A helical minibinder against a bacterial nucleotidyltransferase

The target, a bacterial nucleotidyltransferase or a domain of one: MSRLTNILAKLRAHEVELRERGVVHVAVFGSVVRSEHRADSDVDLFVDLTPKVADDFFAYAGIAADLEQIVGQEVDVARRDRLRAHVRPSAEAQAVYAF

The starting binder, of 81 residues: SKEAEIAALQQKIADLKAEFKTKMAQFPGIVKRKLGEASGSSGQAIEELKAHLRRMRKAIISFPQREIGNTKEQIQEVKNQ

Predicted starting complex, target first:
């Protein structure tokens, strides 16, 4: 089972919980999706959040902590709407959504 | 103008740094509250909560740095126009 498939399964298993926390979407992008990762590389995730949670810094930090625990690996969590302009189109095009 | 755009972006960086300092000052109170709410929990549940709080602290440190980096890049883009 690929690293990507395993990560997606873990995220999908927690979809109801994450949605209750204000997560609208979670996607994997970057080297894990391209199969160019090393075993020690962080997992790149981006999220869409409800406006209430996006404006609550500690709620967002808690979501990032939850995502790392769920994945069981180091993650690099970013908001999709805060990705750098030159990165965002590529990240969105390659992304594989858990939900 | 370019100068006005750069000044606005520089102010955004200053605001992000100030917000980071405020959030870091607030976090110990959040830690105390969450650990207090868990006072009847098992030793394992308390250790899991502590691990969660450590991950939150990591995110609190890293999120402003990402936003500051993005804003610095925008400044460079304006300068290159």
């Amino acid at each position: 089972m690929s690293r990507l498939t395993n990560i997606l399964a873990k995220l999908r298993a927690h979809e109801v919980e994450l949605r209750e926390r204000g997560v609208v979407h979670v996607a994997v992008f970057g080297s894990v999706v391209r199969s160019e990762h090393r075993a020690d590389s962080d997992v790149d995730l981006f999220v869409d959040l409800t406006p209430k949670v996006a404006d609550d810094f500690f709620a967002y930090a808690g979501i990032a902590a939850d995502l790392e625990q769920i994945v069981g690996q180091e993650v690099d969590v970013a908001r999709r709407d805060r990705l750098r302009a030159h990165v965002r189109p590529s990240a969105e095009a390659q992304a594989v959504y858990a939900f | 103008s370019k100068e006005a755009e750069i000044a606005a972006l520089q102010q955004k960086i200053a605001d992000l740094k100030a917000e980071f300092k405020t959030k870091m000052a607030q976090f110990p109170g959040i830690v105390k509250r969450k650990l207090g709410e868990a006072s009847g929990s098992s030793g394992q549940a308390i250790e899991e909560l502590k691990a969660h709080l450590r991950r939150m602290r990591k995110a609190i440190i890293s999120f402003p740095q990402r936003e500051i980096g993005n804003t610095k890049e925008q400044i460079q883009e304006v300068k290159n126009q």

The site on the target included a helical stretch, where aromatic Phe57, Phe58 and Tyr60 preceded small Ala61, Gly62, Ala64 and Ala65, followed by polar Asp66, Glu68 and Gln69. Nearby strand and loop segments presented Glu74, Asp76, Val77, Ala78, Arg82, Arg84 and His86. The binder's first helix met the phenylalanines, while its second ran across the site. All structures, and all judgments of whether binding rose, fell or held, were computed rather than measured.

Candidate 1. Two mutations were made in the binder's second helix: arginine 55 to leucine and asparagine 70 to aspartate. Arg55 had rested against target Ala65, with a salt bridge to Glu68 and a hydrogen bond to Gln69; Asn70 had touched target Arg84. Applied to the starting binder, the pair favored predicted binding and became the working design. Leu55 kept the same neighbors through packing alone, Asp70 stayed against Arg84, and binder His52 gained contact with target Gln69 and a hydrogen bond to the Gly62 backbone. Nonpolar packing and a negative charge near arginine could each have helped.

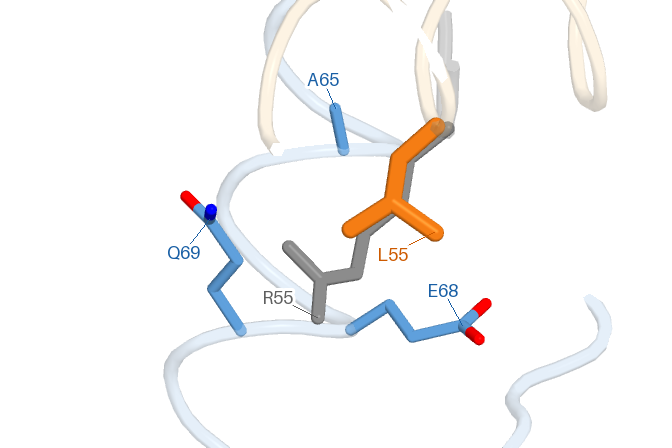
Arginine 55 to leucine beside target Ala65, Glu68 and Gln69, with the old side chain gray, the new one orange and target residues blue. In every panel, a dashed line is a polar contact in that particular model; the text goes by what most predictions agree on, which may be fewer bonds.

Candidate 2. Binder lysine 23 was changed to phenylalanine and arginine 66 to tyrosine. Lys23, in the first helix, had lain against target Phe57 and Phe58. Arg66, in the second, had formed a salt bridge with target Asp76, hydrogen-bonded to the Val77 backbone and touched Ala78. In this variant, the predicted interaction was greatly weakened, and the pair was dropped. No reliable binding geometry emerged. Tyrosine could not supply arginine's charge, but either mutation might have been responsible.

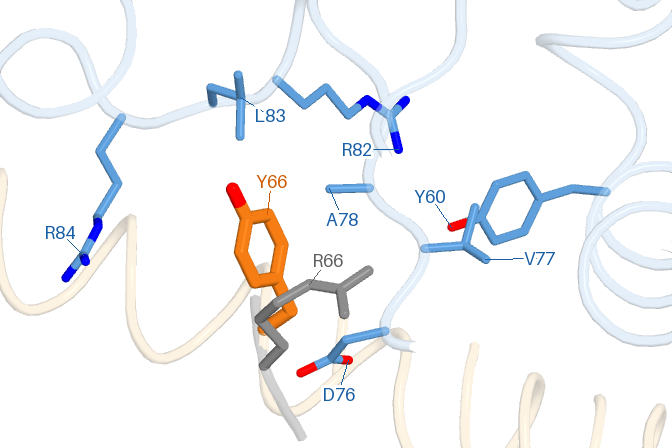
Arginine 66 to tyrosine, with target residues including Asp76, Val77 and Ala78.

Candidate 3. Phenylalanine 63 to lysine altered a second-helix residue that had nestled among target Phe57, Tyr60, Ala61 and Ala64. For the modelled complex, this was a strongly affinity-reducing change, and Phe63 stayed. The binder could not be placed with confidence. A charged, flexible chain was presumably a poor substitute for a ring on this largely nonpolar patch.

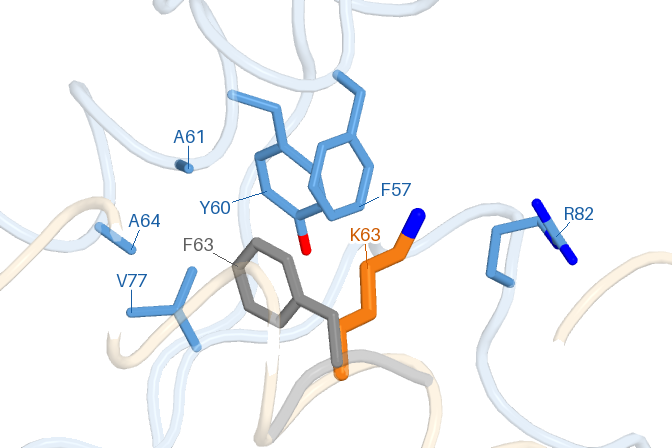
Phenylalanine 63 to lysine, laid onto the earlier design's pose, near target Phe57, Tyr60, Ala61 and Ala64.

Candidate 4. Binder aspartate 70 was returned to asparagine, alongside glutamine 74 to glutamate. Asp70 had leaned on target Arg84, which Gln74 only grazed. On this prediction, the pair would make binding about the same, and it was not adopted. Asn70 touched and hydrogen-bonded to Arg84, while Glu74 found no lasting partner. This hinted that Leu55 mattered more to the earlier gain, although the binder's new glutamate could have compensated for the lost charge.

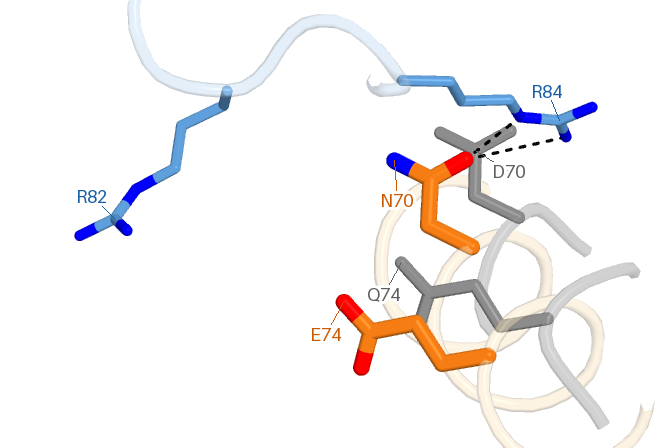
Aspartate 70 to asparagine and glutamine 74 to glutamate, with target Arg82 and Arg84.

Candidate 5. Phenylalanine 27 to isoleucine, in the first helix, was combined with isoleucine 60 to valine, in the second. Both original residues had pressed on target Phe58, and Ile60 also on Phe57. Where these mutations were made, computed affinity slipped, so neither was kept. Ile27 scarcely reached Phe58, Val60 retained its partners, and binder Met56 lost touch with target Gly62. The smaller side chains probably covered the rings less well, though their separate effects were unknown.

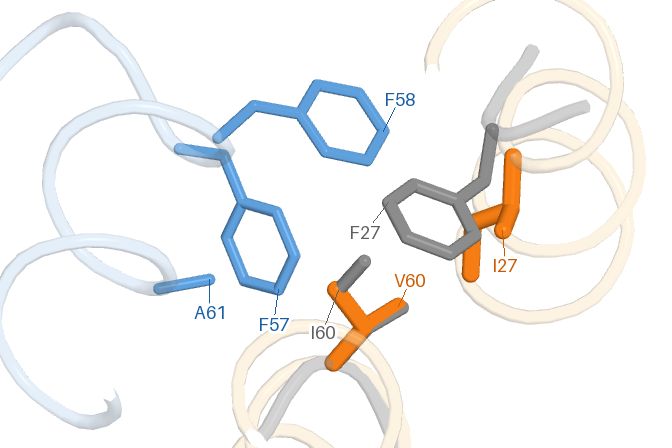
Isoleucine 60 to valine and phenylalanine 27 to isoleucine, with target Phe57, Phe58 and Ala61.

Candidate 6. The binder received lysine 23 to aspartate and glutamate 77 to proline. Lys23 had flanked target Phe57 and Phe58, and Glu77, late in the second helix, had formed a salt bridge with target Arg84. Applied to the working design, the pair strongly disfavored predicted binding and was discarded. The model gave no dependable arrangement of the complex. Aspartate might have put charge against the rings, and proline, lacking a backbone hydrogen-bond donor, might have disrupted the helix.

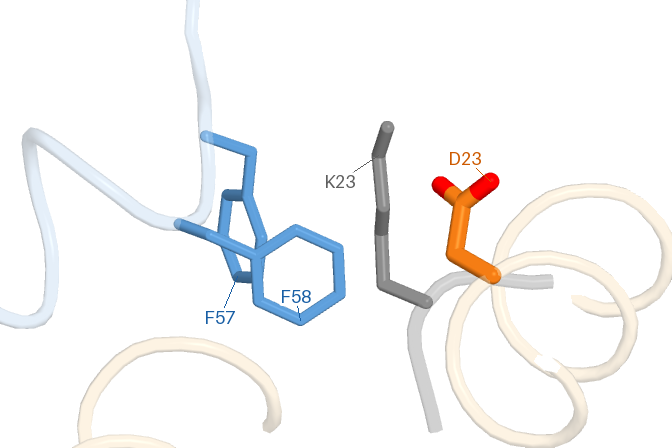
Lysine 23 to aspartate, with target Phe57 and Phe58.

Candidate 7. Phenylalanine 27 to methionine replaced the binder ring that had met target Phe58. In this variant, the modelled interaction was much weakened, and Phe27 was retained. Met27 still touched Phe58, and binder Ile60 additionally reached target Ala61, so the contacts did not explain so large a loss. The rigid shape of phenylalanine may have mattered beyond hydrophobicity alone.

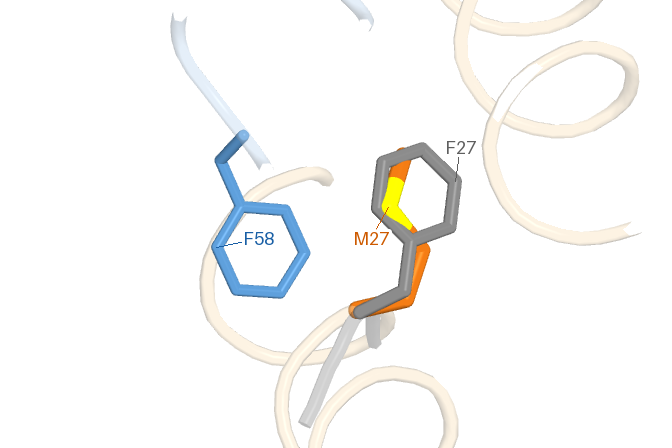
Phenylalanine 27 to methionine, with target Phe58.

Candidate 8. Arginine 66 to asparagine shortened the binder side chain that had engaged target Asp76, the Val77 backbone and Ala78. For the complex, this was predicted to be an affinity-reducing change, and it was set aside. Asn66 merely brushed Asp76, while binder Ile60 picked up target Ala61. Asparagine apparently lacked the reach and charge needed to hold the target's strand.

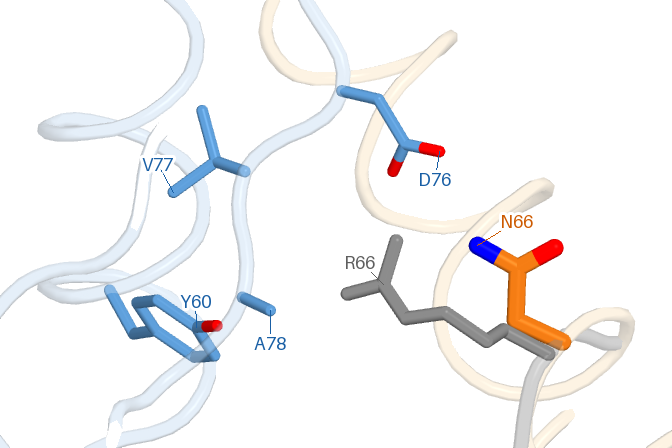
Arginine 66 to asparagine, with target Tyr60, Asp76, Val77 and Ala78.

Candidate 9. Proline 64 to phenylalanine was made in the binder's second helix. Pro64 had touched target Phe57 in the starting complex but had no persistent contact in the working design. On this prediction, the mutation would make binding stronger, and it joined the working design. Phe64 packed against Phe57, while binder Phe63 traded target Ala61 and Ala64 for Arg82. The added aromatic contact probably helped, and removing proline may also have steadied the helix.

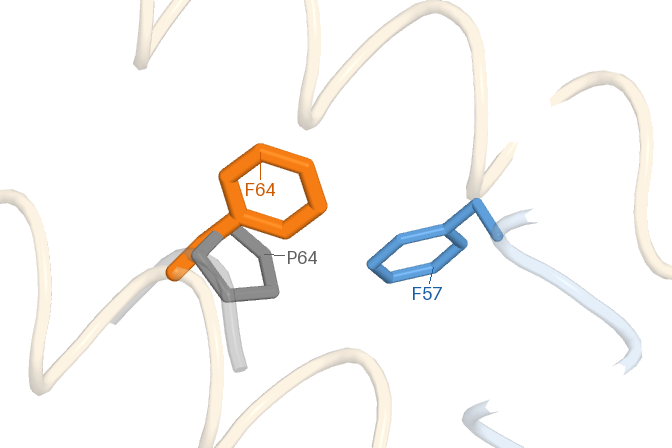
Proline 64 to phenylalanine, with target Phe57.

Candidate 10. Glutamate 77 to threonine changed a binder residue that was by then hydrogen-bonded to target His86. Where it was made, predicted affinity was roughly preserved, and the working design stood. Thr77 made no sustained contact with the target. The lost bond seemed to be worth little, as is common at interface edges, where water competes.

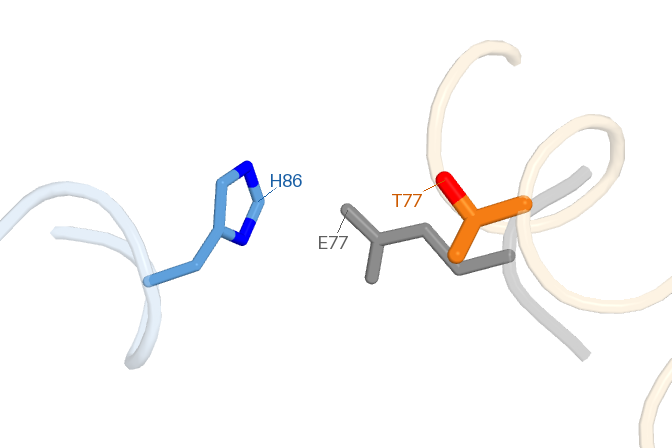
Glutamate 77 to threonine, with target His86.

Candidate 11. Serine 62 to alanine affected a second-helix residue with no regular partner on the target. Applied to the working design, it was essentially binding-neutral in the calculation and was not carried forward. Ala62 likewise stayed clear of the target, and alanine's greater helix propensity brought no evident benefit.

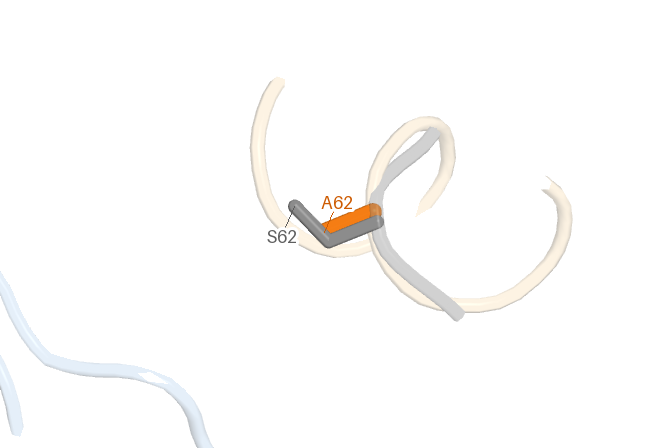
Serine 62 to alanine, with no target residue close enough to be drawn.

Candidate 12. Phenylalanine 63 to tryptophan enlarged the binder ring that now sat against target Phe57, Tyr60 and Arg82. In this variant, the predicted interaction was about preserved, and Phe63 remained. Trp63 kept those neighbors and also reached target Arg79. Taken with the lysine result, this suggested that the position suited an aromatic ring but gained little from extra size.

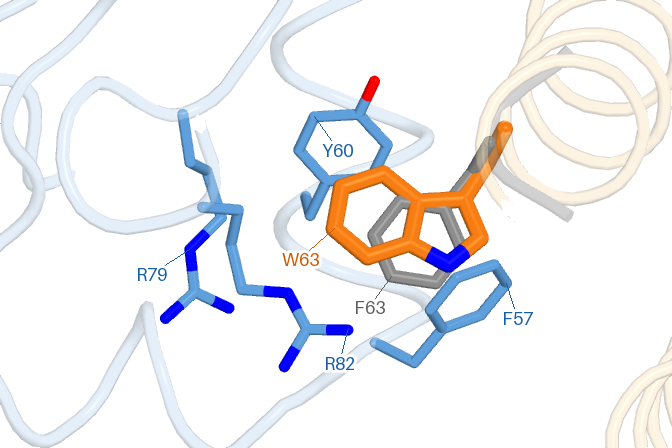
Phenylalanine 63 to tryptophan, with target Phe57, Tyr60, Arg79 and Arg82.

Candidate 13. Lysine 23 to methionine removed the charge from the binder chain lying along target Phe57 and Phe58. For the computed complex, it was an affinity-reducing change and was not kept. Met23 touched the same rings, leaving the loss unexplained by contacts. Lysine's positive tip may have interacted favorably with the aromatic faces, something phenylalanine, aspartate and methionine could not do in the same way.

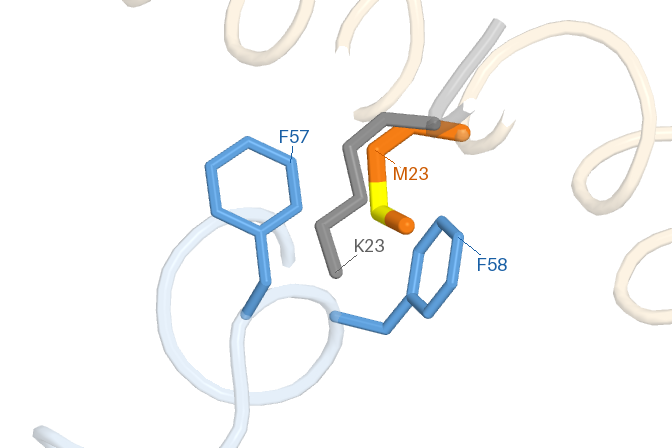
Lysine 23 to methionine, with target Phe57 and Phe58.

Candidate 14. Methionine 56 to lysine was paired with arginine 66 to tyrosine, both in the binder's second helix. Met56 had covered target Ala61 and Gly62, and Arg66 had held Asp76, Val77 and Ala78. On this prediction, the pair would make binding far weaker, and it was dropped. Lys56 lay against target Phe58, Ala61 and Gly62; Tyr66 lost arginine's partners and only skimmed Arg84; and binder Phe63 left target Arg82. Charge on a nonpolar surface and loss of the strand contacts were both plausible causes.

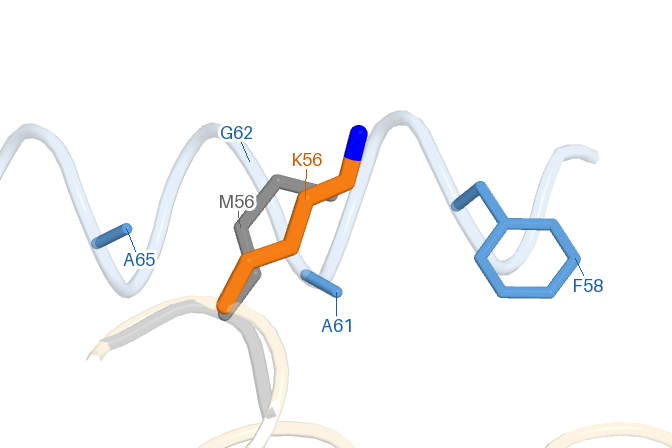
Methionine 56 to lysine, with target Phe58, Ala61, Gly62 and Ala65.

Candidate 15. Glutamate 77 to methionine put a nonpolar chain in place of the binder's hydrogen-bond partner for target His86. Where it was made, expected affinity held about level, and the working design was unchanged. Met77 rested against His86. As with threonine, the position appeared tolerant, leaving proline untested except in combination.

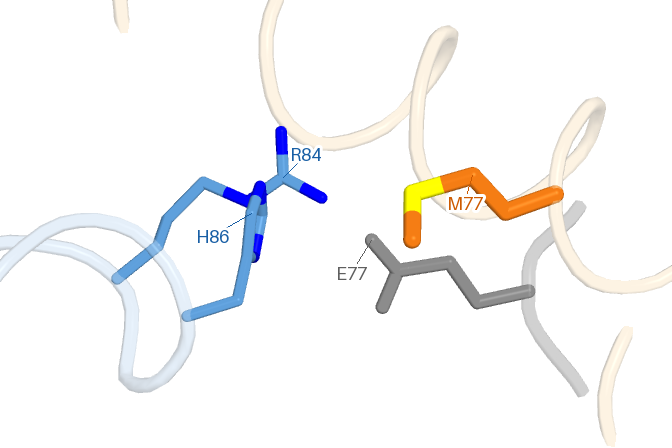
Glutamate 77 to methionine, with target Arg84 and His86.

Candidate 16. Binder phenylalanine 27 was changed to tryptophan and alanine 59 to glycine. Phe27 had contacted target Phe58, and Ala59 target Ala61. Applied to the working design, the pair disfavored predicted binding and was not adopted. Trp27 still met Phe58, but Gly59 had no stable contact. Binder Ile60 gained target Ala61, while Phe63 lost its packing on target Arg82 and Glu67 its salt bridge there. A bulkier ring or a helix loosened by glycine could have shifted the fit.

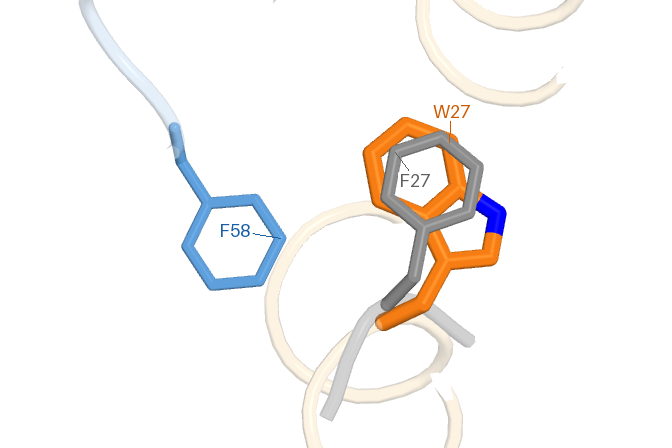
Phenylalanine 27 to tryptophan, with target Phe58.

The best design overall was candidate 9, carrying arginine 55 to leucine, asparagine 70 to aspartate and proline 64 to phenylalanine. Its predicted binding was far better than the starting binder's, and its interface was modelled with confidence.

Its sequence: SKEAEIAALQQKIADLKAEFKTKMAQFPGIVKRKLGEASGSSGQAIEELKAHLRLMRKAIISFFQREIGDTKEQIQEVKNQ

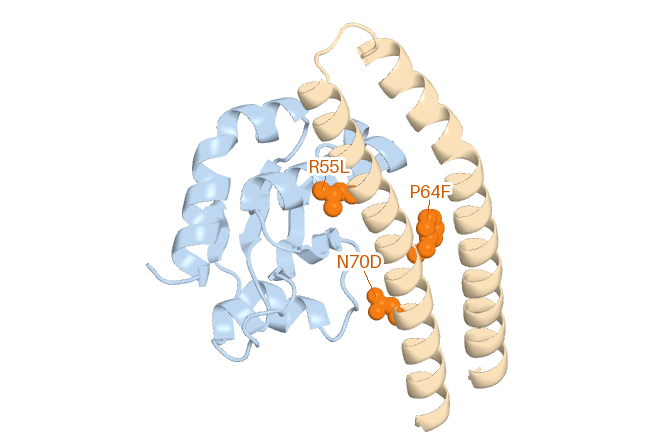
The whole final complex, with the target pale blue, the binder pale orange and side chains that differ from the start as orange spheres.

The predictions favored a binder that enclosed target Phe57 and Phe58, with phenylalanine at binder position 27, lysine at 23, phenylalanine or tryptophan at 63, and phenylalanine rather than proline at 64. Binder Ile60, Met56, Ala59 and Leu55 continued the nonpolar packing along the target helix, although none was tested alone. Beyond that patch, the predictions favored arginine at 66, long and positive enough to engage target Asp76 and the Val77 backbone.

Other polar contacts persisted without being tested directly: binder His52 with target Gly62 and Asp66, Lys58 with Glu68 and Glu74, Glu67 with Arg82, and Glu73 with Arg84. Binder positions 62 and 77 offered some freedom, as perhaps did 70 and 74. The predictions argued against lysine at 63, methionine at 23 or 27, and shortening Arg66 to asparagine. On evidence from paired mutations only, they also cautioned against tyrosine at 66, charge at 56, smaller residues at 27 and 60, and proline or glycine in the second helix.